The surface that the nanobody covered on the clostridial glutaconyl-CoA decarboxylase gamma subunit was a largely nonpolar patch of loops and strands, rich in methionine and bordered by lysines. All structures and binding effects described here are computed predictions, not experimental findings.

Target sequence: MSVAVNAPMAGKLISVDVKVGDAVKKGDPVATVEAMKMLIKVFAPSDGTVASIDAEPNTNVDPAKAIITLG

Starting binder sequence: QVQLQESGGGLEQPGGSLRLSCATSGVISRKNIMGWYRQAPGKQRELVATFNYAGRYKYADFVEGRFTISRDNAKNTVYLQMNGLRPEDTAVYYCHAVFFEDEDGPYEVYWGQGTQVTVSS

Structure prediction before any mutation:
């Protein structure tokens, strides 16, 4: 069962701080988004393994798009 | 537990106006970002307007100065004043909130149930 990790609000993806194959735990920071001149960490919503990275740095992200898929 | 309740949607003619309200239940003393998103049939949910606790705000380009976001802290209510309505503005409008425990820590994200805005063609 896959779990999407989405940005909490519209912004620009600055970095993805994990790689495919990494194990993560709920609450781990996995990406950084910039919005309204704030840097906001994106946190894993659950435990899992990074199955794919679905967004590229320096692109727009929003709550409707996955940045990372956990498996 | 935070709940967001939208109201003020409806049917309007092109060029008309509507004011959307989003009431937040409970006492909200945490730093927050509040805003409005919309979703038209067959499209992805997209930002309309938002602002943060530091007094910064952002409007989507399609707003073109027609909409204004504001809030009344005494009533724990955020507003979206929508003027110059167009058929393309037809969508469900969602209130959105992010509440922070501290600047670098976890946050909570909340969505309202949505309010329909329909602008006749």
């Amino acid at each position: 069962m896959s779990v999407a990790v989405n940005a909490p609000m519209a912004g620009k993806l600055i970095s993805v701080d994990v790689k495919v194959g990494d194990a993560v735990k709920k609450g781990d920071p996995v990406a950084t988004v910039e919005a309204m001149k704030m840097l906001i960490k994106v946190f894993a919503p659950s435990d899992g393994t990074v199955a794919s990275i679905d967004a590229e740095p320096n692109t727009n992200v929003d709550p409707a798009k996955a940045i990372i898929t956990l498996g | 537990q935070v709940q967001l309740q939208e109201s003020g949607g409806g049917l309007e003619q092109p060029g008309g106006s509507l004011r959307l309200s989003c009431a937040t239940s409970g006492v909200i003393s945490r730093k927050n970002i509040m805003g409005w998103y919309r979703q038209a049939p067959g499209k992805q949910r997209e930002l309309v307007a938002t602002f943060n606790y530091a007094g910064r705000y952002k409007y989507a380009d399609f707003v073109e100065g027609r909409f204004t976001i504001s809030r009344d802290n005494a009533k724990n209510t955020v507003y979206l004043q929508m003027n110059g309505l167009r058929p393309e503005d037809t969508a469900v409008y969602y209130c959105h909130a992010v509440f922070f425990e501290d600047e670098d820590g976890p946050y909570e994200v909340y969505w309202g149930q949505g309010t329909q805005v329909t602008v006749s063609s």

Residues are numbered sequentially along each chain, not by an antibody scheme. At the start, the binder's CDR1 and CDR2 loops gathered around target M9, M36 and M38, while CDR3 reached from target P8 to the strand bearing I40, K41 and F43. Framework residues covered target A10 and P63. Each design was built from the running best and compared with it.

## Design 1: F99→L

The complex with the binder bearing F99→L was predicted to be tighter than the starting complex, and this design became the running best. Neither side chain at this CDR3 position made steady contact with the target, although binder K58 now rested against target M36. Any benefit was presumably indirect.

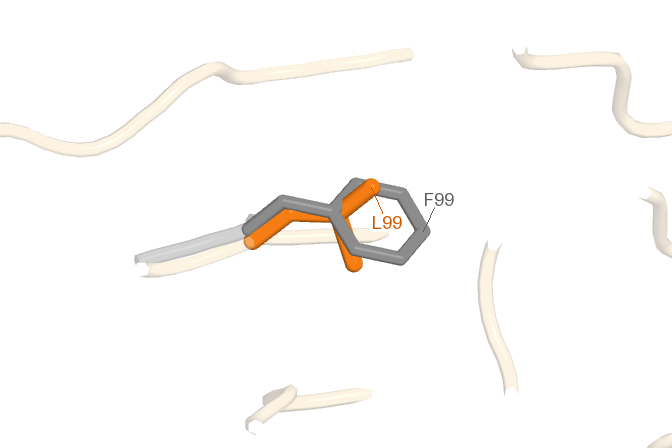
F99→L, with the old side chain gray and the new one orange; target residues, blue in close-ups, are too distant to be drawn here. Throughout, dashed lines are the polar contacts of just the one model drawn; the discussion ignores those that don't recur across predictions.

## Design 2: Y53→S + G105→D

Y53→S + G105→D disfavored predicted binding, and the pair was dropped. In CDR2, Y53 had lain against target M38, a contact that serine lost. In CDR3, position 105 only grazed target F43 before and after. Elsewhere, binder F100 gained target M38 and binder D104 formed a salt bridge with target K41, but binder I33 and K58 lost target M9 and M36, respectively. Poorer coverage of the methionines may have outweighed the gains.

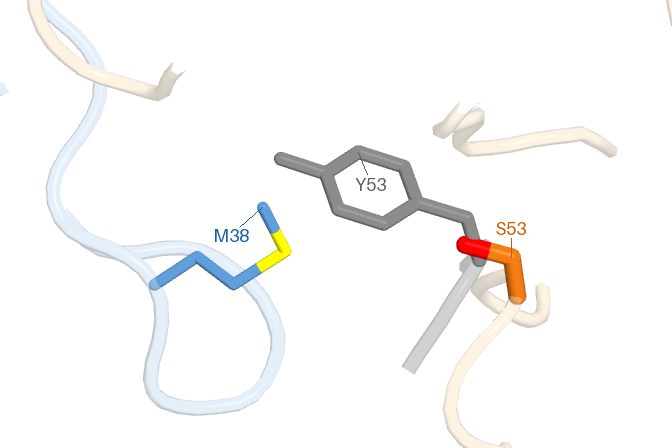
Y53→S beside target M38.

## Design 3: F51→S + V98→K + Y107→W

For F51→S + V98→K + Y107→W, the predicted outcome was a large loss of affinity, and none was kept. The binder could not be placed reliably, so its new contacts were unknown. Previously, binder F51 had skimmed target M36, and binder V98 target P8 and M9. Y107 in CDR3 had spanned target P8, I40, K41 and F43 and hydrogen-bonded to the K41 backbone. A charge beside nonpolar residues, an oversized ring or a destabilized CDR2 could each have been responsible.

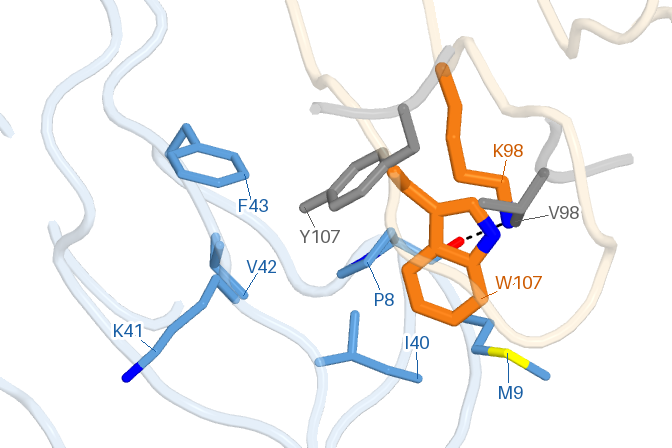
Y107→W and V98→K with target P8, M9 and I40 through F43.

## Design 4: G105→D

With G105→D alone, the running best was about matched in predicted binding and stayed in place. Aspartate, like glycine, only brushed target F43, while binder V98 settled against target P8. This pointed to Y53→S as the likelier cause of the loss in design 2.

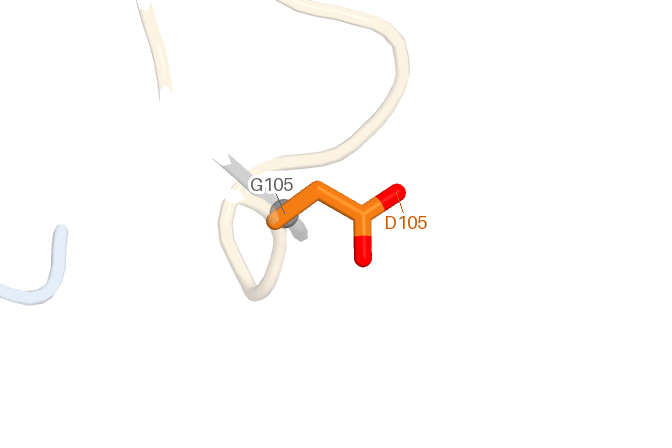
G105→D, with no target residue near enough to be drawn.

## Design 5: I33→V

Owing to I33→V, the modelled complex strengthened, and the substitution was carried forward. This CDR1 residue lay against target M9, M36 and M38 both before and after. Valine is one carbon smaller and may have fitted more easily among the methionines, but the contacts themselves did not explain the gain.

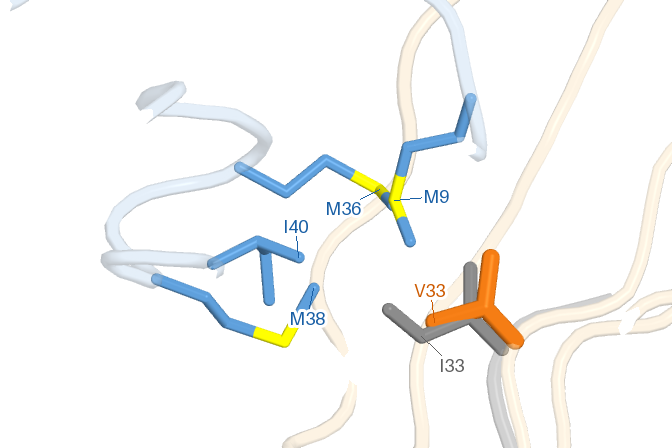
I33→V among target M9, M36, M38 and I40.

## Design 6: V33→D + Y107→W

The binder with V33→D + Y107→W was predicted to bind far more weakly than the running best and was discarded. No dependable binding arrangement emerged. Aspartate at binder position 33 would have put a charge among the target's methionines, where shedding water is costly, and tryptophan might have disturbed the fit along the target's K41 strand. Their effects could not be separated.

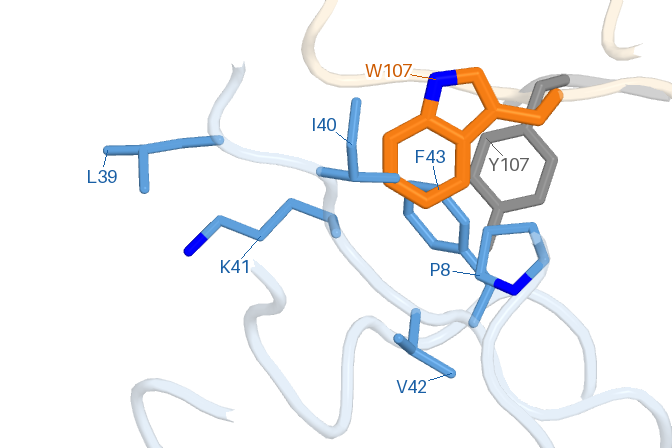
Y107→W, laid onto the earlier design's pose, with target P8 and L39 through F43.

## Design 7: N52→Q + R56→N + P106→L

The complex bearing N52→Q + R56→N + P106→L was computed to be much looser, so the running best stood. In CDR2, N52 had hydrogen-bonded to the backbone of target M36 and nestled against M36 and M38. The longer glutamine still touched M36 but bonded to the backbone of target A10. Binder position 56 lost its hold on target M36 and K37, and position 106 stayed at the fringe of target F43.

The whole binder shifted, gaining some contacts but losing the hydrogen bond from its Y37 to target A10 and the contact of its V33 with target M38. The altered reach at position 52 was one plausible cause.

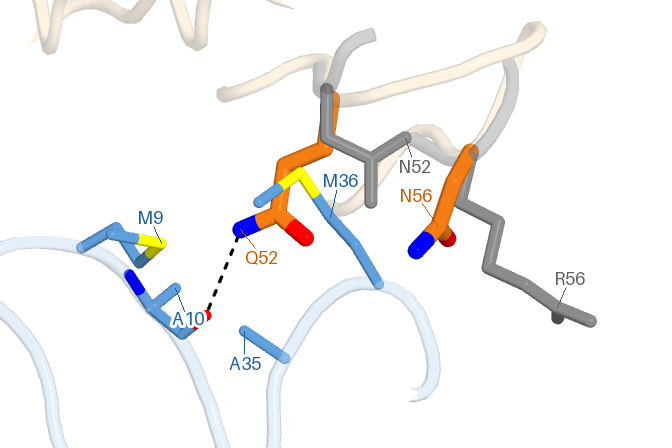
N52→Q and R56→N, with the old binder laid onto the new pose, near target M9, A10, A35 and M36.

## Design 8: N52→G + G105→D

N52→G + G105→D strongly disfavored modelled binding and was not retained. Glycine gave up the hydrogen bond to target M36 and the close fit against M36 and M38, while binder D105 remained peripheral. Target M38 also lost binder V33, though it gained binder F100. Since G105→D had been neutral in an earlier background, removal of the asparagine probably did the damage.

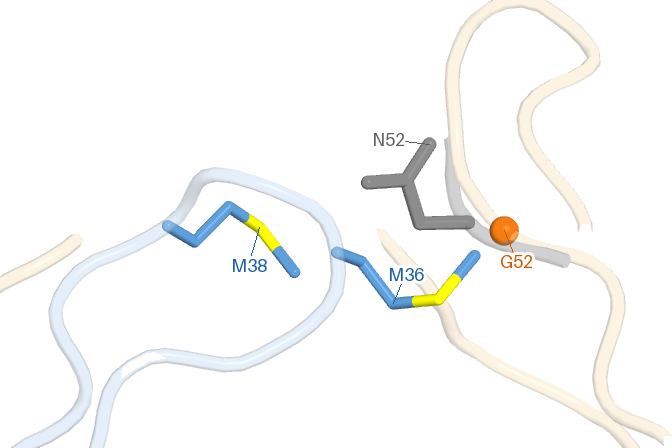
N52→G beside target M36 and M38.

## Design 9: N52→W + Y107→F + V109→Y

For N52→W + Y107→F + V109→Y, the prediction was a steep loss of affinity, leaving the running best unchanged. The binder found no convincing position on the target. Large rings had replaced binder N52, at target M36 and M38, and binder V109, at target P8, while binder position 107 had lost its hydroxyl. Crowding was a reasonable inference, but no single substitution could be blamed.

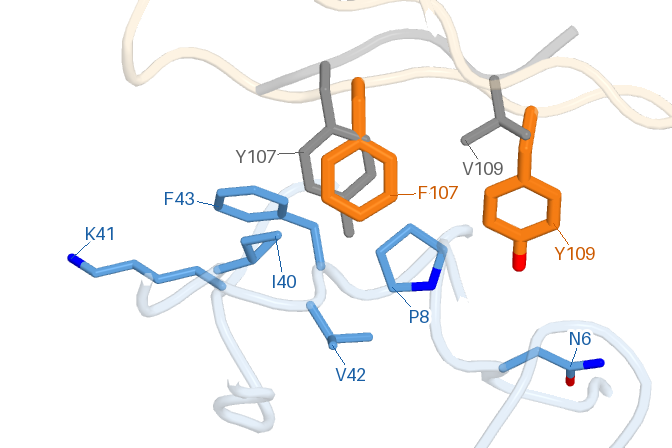
Y107→F and V109→Y with target N6, P8 and I40 through F43.

## Design 10: F51→Y + R56→S

Against F51→Y + R56→S, the running best remained the better predicted binder. Binder position 51 hardly reached target M36 with either ring. Binder R56 had stretched along target M36 and K37, which serine only skimmed. Lost packing may have cost more than was gained by removing a positive charge near K37, although the added hydroxyl at position 51 could also have mattered.

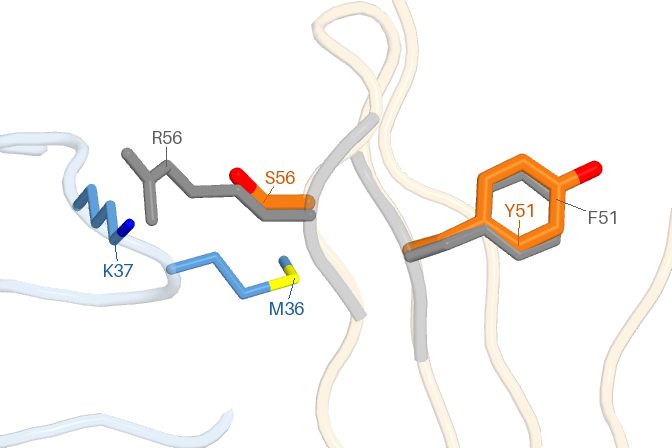
R56→S and F51→Y near target M36 and K37.

## Design 11: R56→N

With R56→N, the modelled complex stayed about as stable as before, and the substitution was not adopted. Asparagine gave up contact with target K37, along with the like-charge pairing, but kept against target M36 and hydrogen-bonded to its backbone. Binder F100 lost target I40. These changes apparently balanced, suggesting that R56→N alone had not caused the loss in design 7.

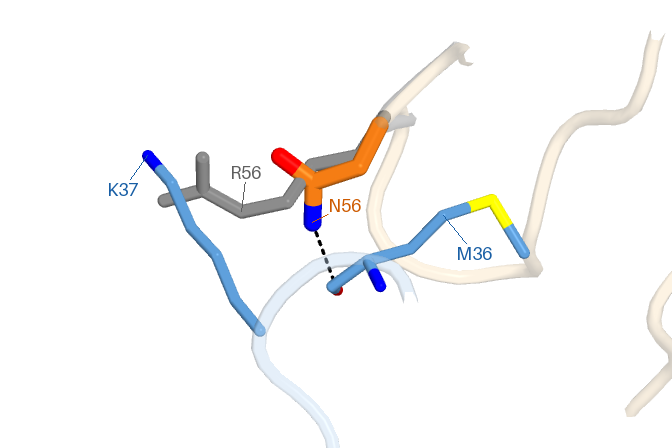
R56→N beside target M36 and K37.

## Design 12: V109→F

The V109→F binder was expected to bind far more weakly than the running best and was set aside. Both side chains at this CDR3 position met target P8, but framework Q44 lost contact with target A64. The ring may have been too bulky for the binder to seat fully, though the contact changes were modest for so large an effect.

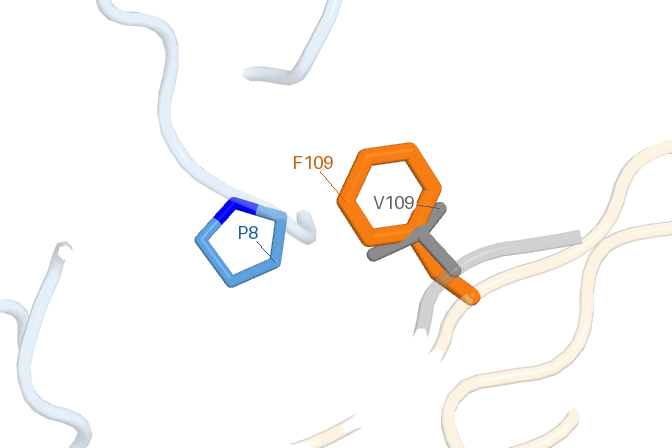
V109→F beside target P8.

## Design 13: R56→Y + V98→I

The complex bearing R56→Y + V98→I was predicted to be tighter, and this design became the running best. Tyrosine preserved the packing against target M36 and K37 without setting a positive charge beside the lysine. In CDR3, isoleucine reached target P8 as well as M9, and binder F100 exchanged target I40 for M38. Relief of repulsion and fuller nonpolar contact were both plausible contributors.

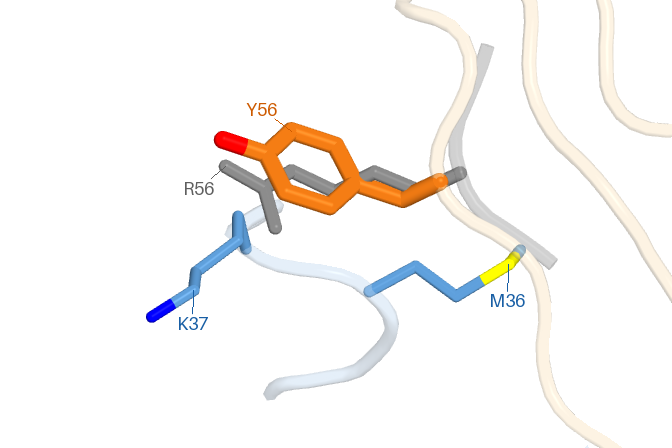
R56→Y beside target M36 and K37.

## Design 14: A54→R + G105→D + P106→G

A54→R + G105→D + P106→G favored predicted binding, and all three were carried forward. Binder D105 now lay against target K41 and formed a salt bridge with it. Binder position 54 still made no lasting contact, and position 106 still only grazed target F43. Aspartate had not formed this bridge when followed by proline, so the flexible glycine may have let CDR3 turn it toward the lysine. An indirect contribution from R54 could not be excluded.

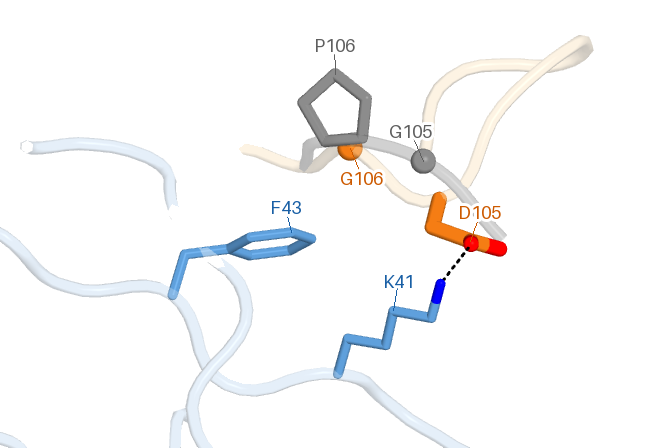
G105→D and P106→G with target K41 and F43.

## Design 15: E101→T

For E101→T, the predicted outcome was essentially no change in affinity, and glutamate was retained. This CDR3 position did not steadily engage the target with either side chain, consistent with its tolerance of the lost charge.

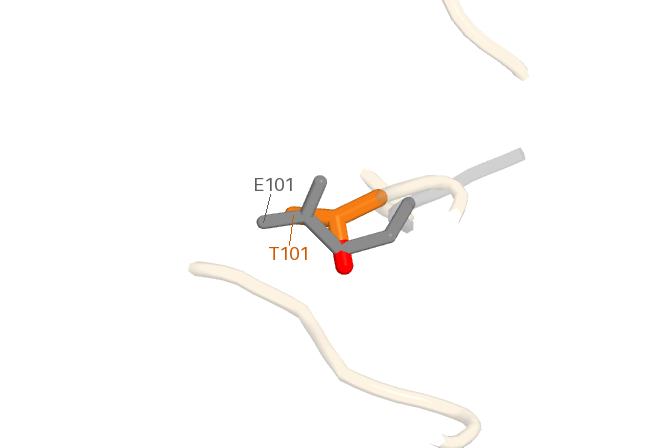
E101→T, with no target residue close enough to appear.

## Design 16: I98→V + D105→G + E108→D

Compared with I98→V + D105→G + E108→D, the running best was the stronger predicted binder and was kept. The two reversions removed the contact of binder position 98 with target P8 and the salt bridge to target K41, while binder position 108 stayed out of steady contact. Binder V33 and N52 also lost target M38, which binder Y53 picked up, and binder K58 lost target M36. The result supported the value of I98 and D105 without isolating either.

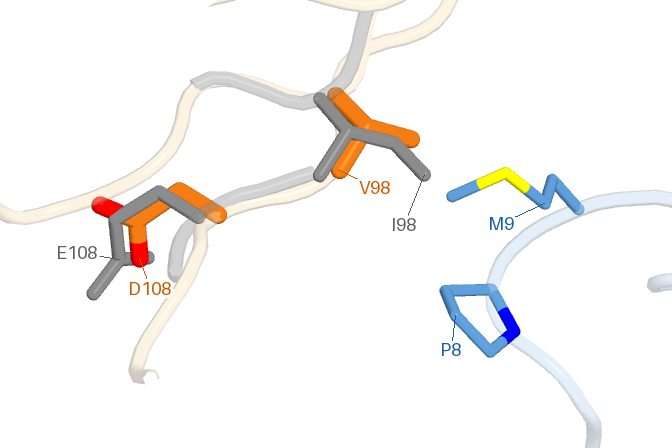
I98→V and E108→D with target P8 and M9.

## Design 17: I98→S + Y107→T

Owing to I98→S + Y107→T, the modelled complex weakened greatly, and the pair was rejected. Serine hydrogen-bonded to the backbone of target P8 but surrendered the nonpolar contact with P8 and M9. Threonine scarcely reached the surface that tyrosine had covered and lost the hydrogen bond to the target's K41 backbone. Contacts with target M38 and A64 also suffered. The new polar contact apparently could not replace so much packing.

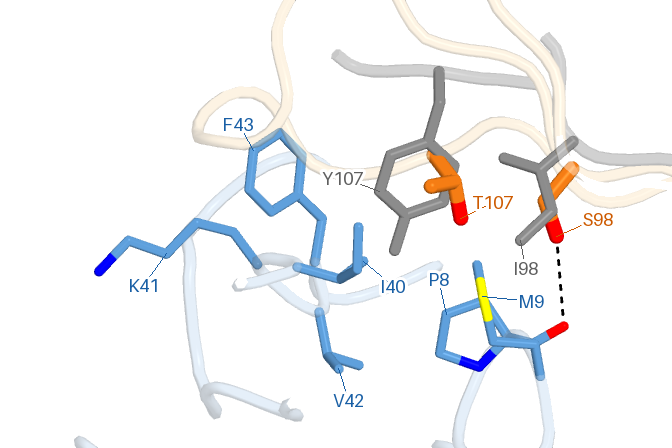
Y107→T and I98→S with target P8, M9 and I40 through F43.

## What the target favored

Design 14 was the best overall, with far stronger predicted binding than the start and a confidently modelled interface. It carried I33→V + A54→R + R56→Y + V98→I + F99→L + G105→D + P106→G.

Final binder sequence: QVQLQESGGGLEQPGGSLRLSCATSGVISRKNVMGWYRQAPGKQRELVATFNYRGYYKYADFVEGRFTISRDNAKNTVYLQMNGLRPEDTAVYYCHAILFEDEDDGYEVYWGQGTQVTVSS

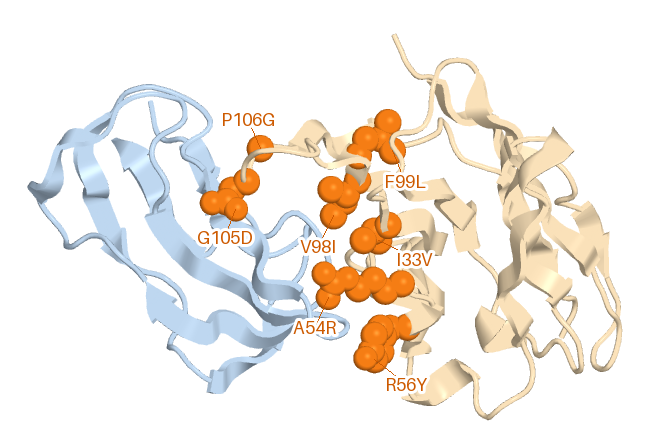
The final complex, with the target pale blue, the binder pale orange and the side chains that differ from the start as orange spheres.

The predictions favored closely sized nonpolar side chains over the target's methionines and P8: valine at binder position 33, isoleucine at 98 and valine at 109, with binder F100 covering target M38 and I40. Hydrogen bonds to the target backbone accompanied this packing, from binder Y37, Q44, N52, H96 and Y107 to target A10, A64, M36, P8 and K41, respectively. The short amide of N52 and the broad ring of Y107 appeared especially worth keeping, since every design replacing either fared far worse, though always alongside other substitutions.

At the lysine border, the favored designs placed an uncharged tyrosine at binder position 56 against target M36 and K37, and an aspartate at binder position 105, followed by glycine, against target K41. The predictions argued directly against phenylalanine at binder position 109. Less directly, from combined substitutions, they argued against charges at 33 or 98, a different size at 52 or 107, and serine at 53, 56 or 98.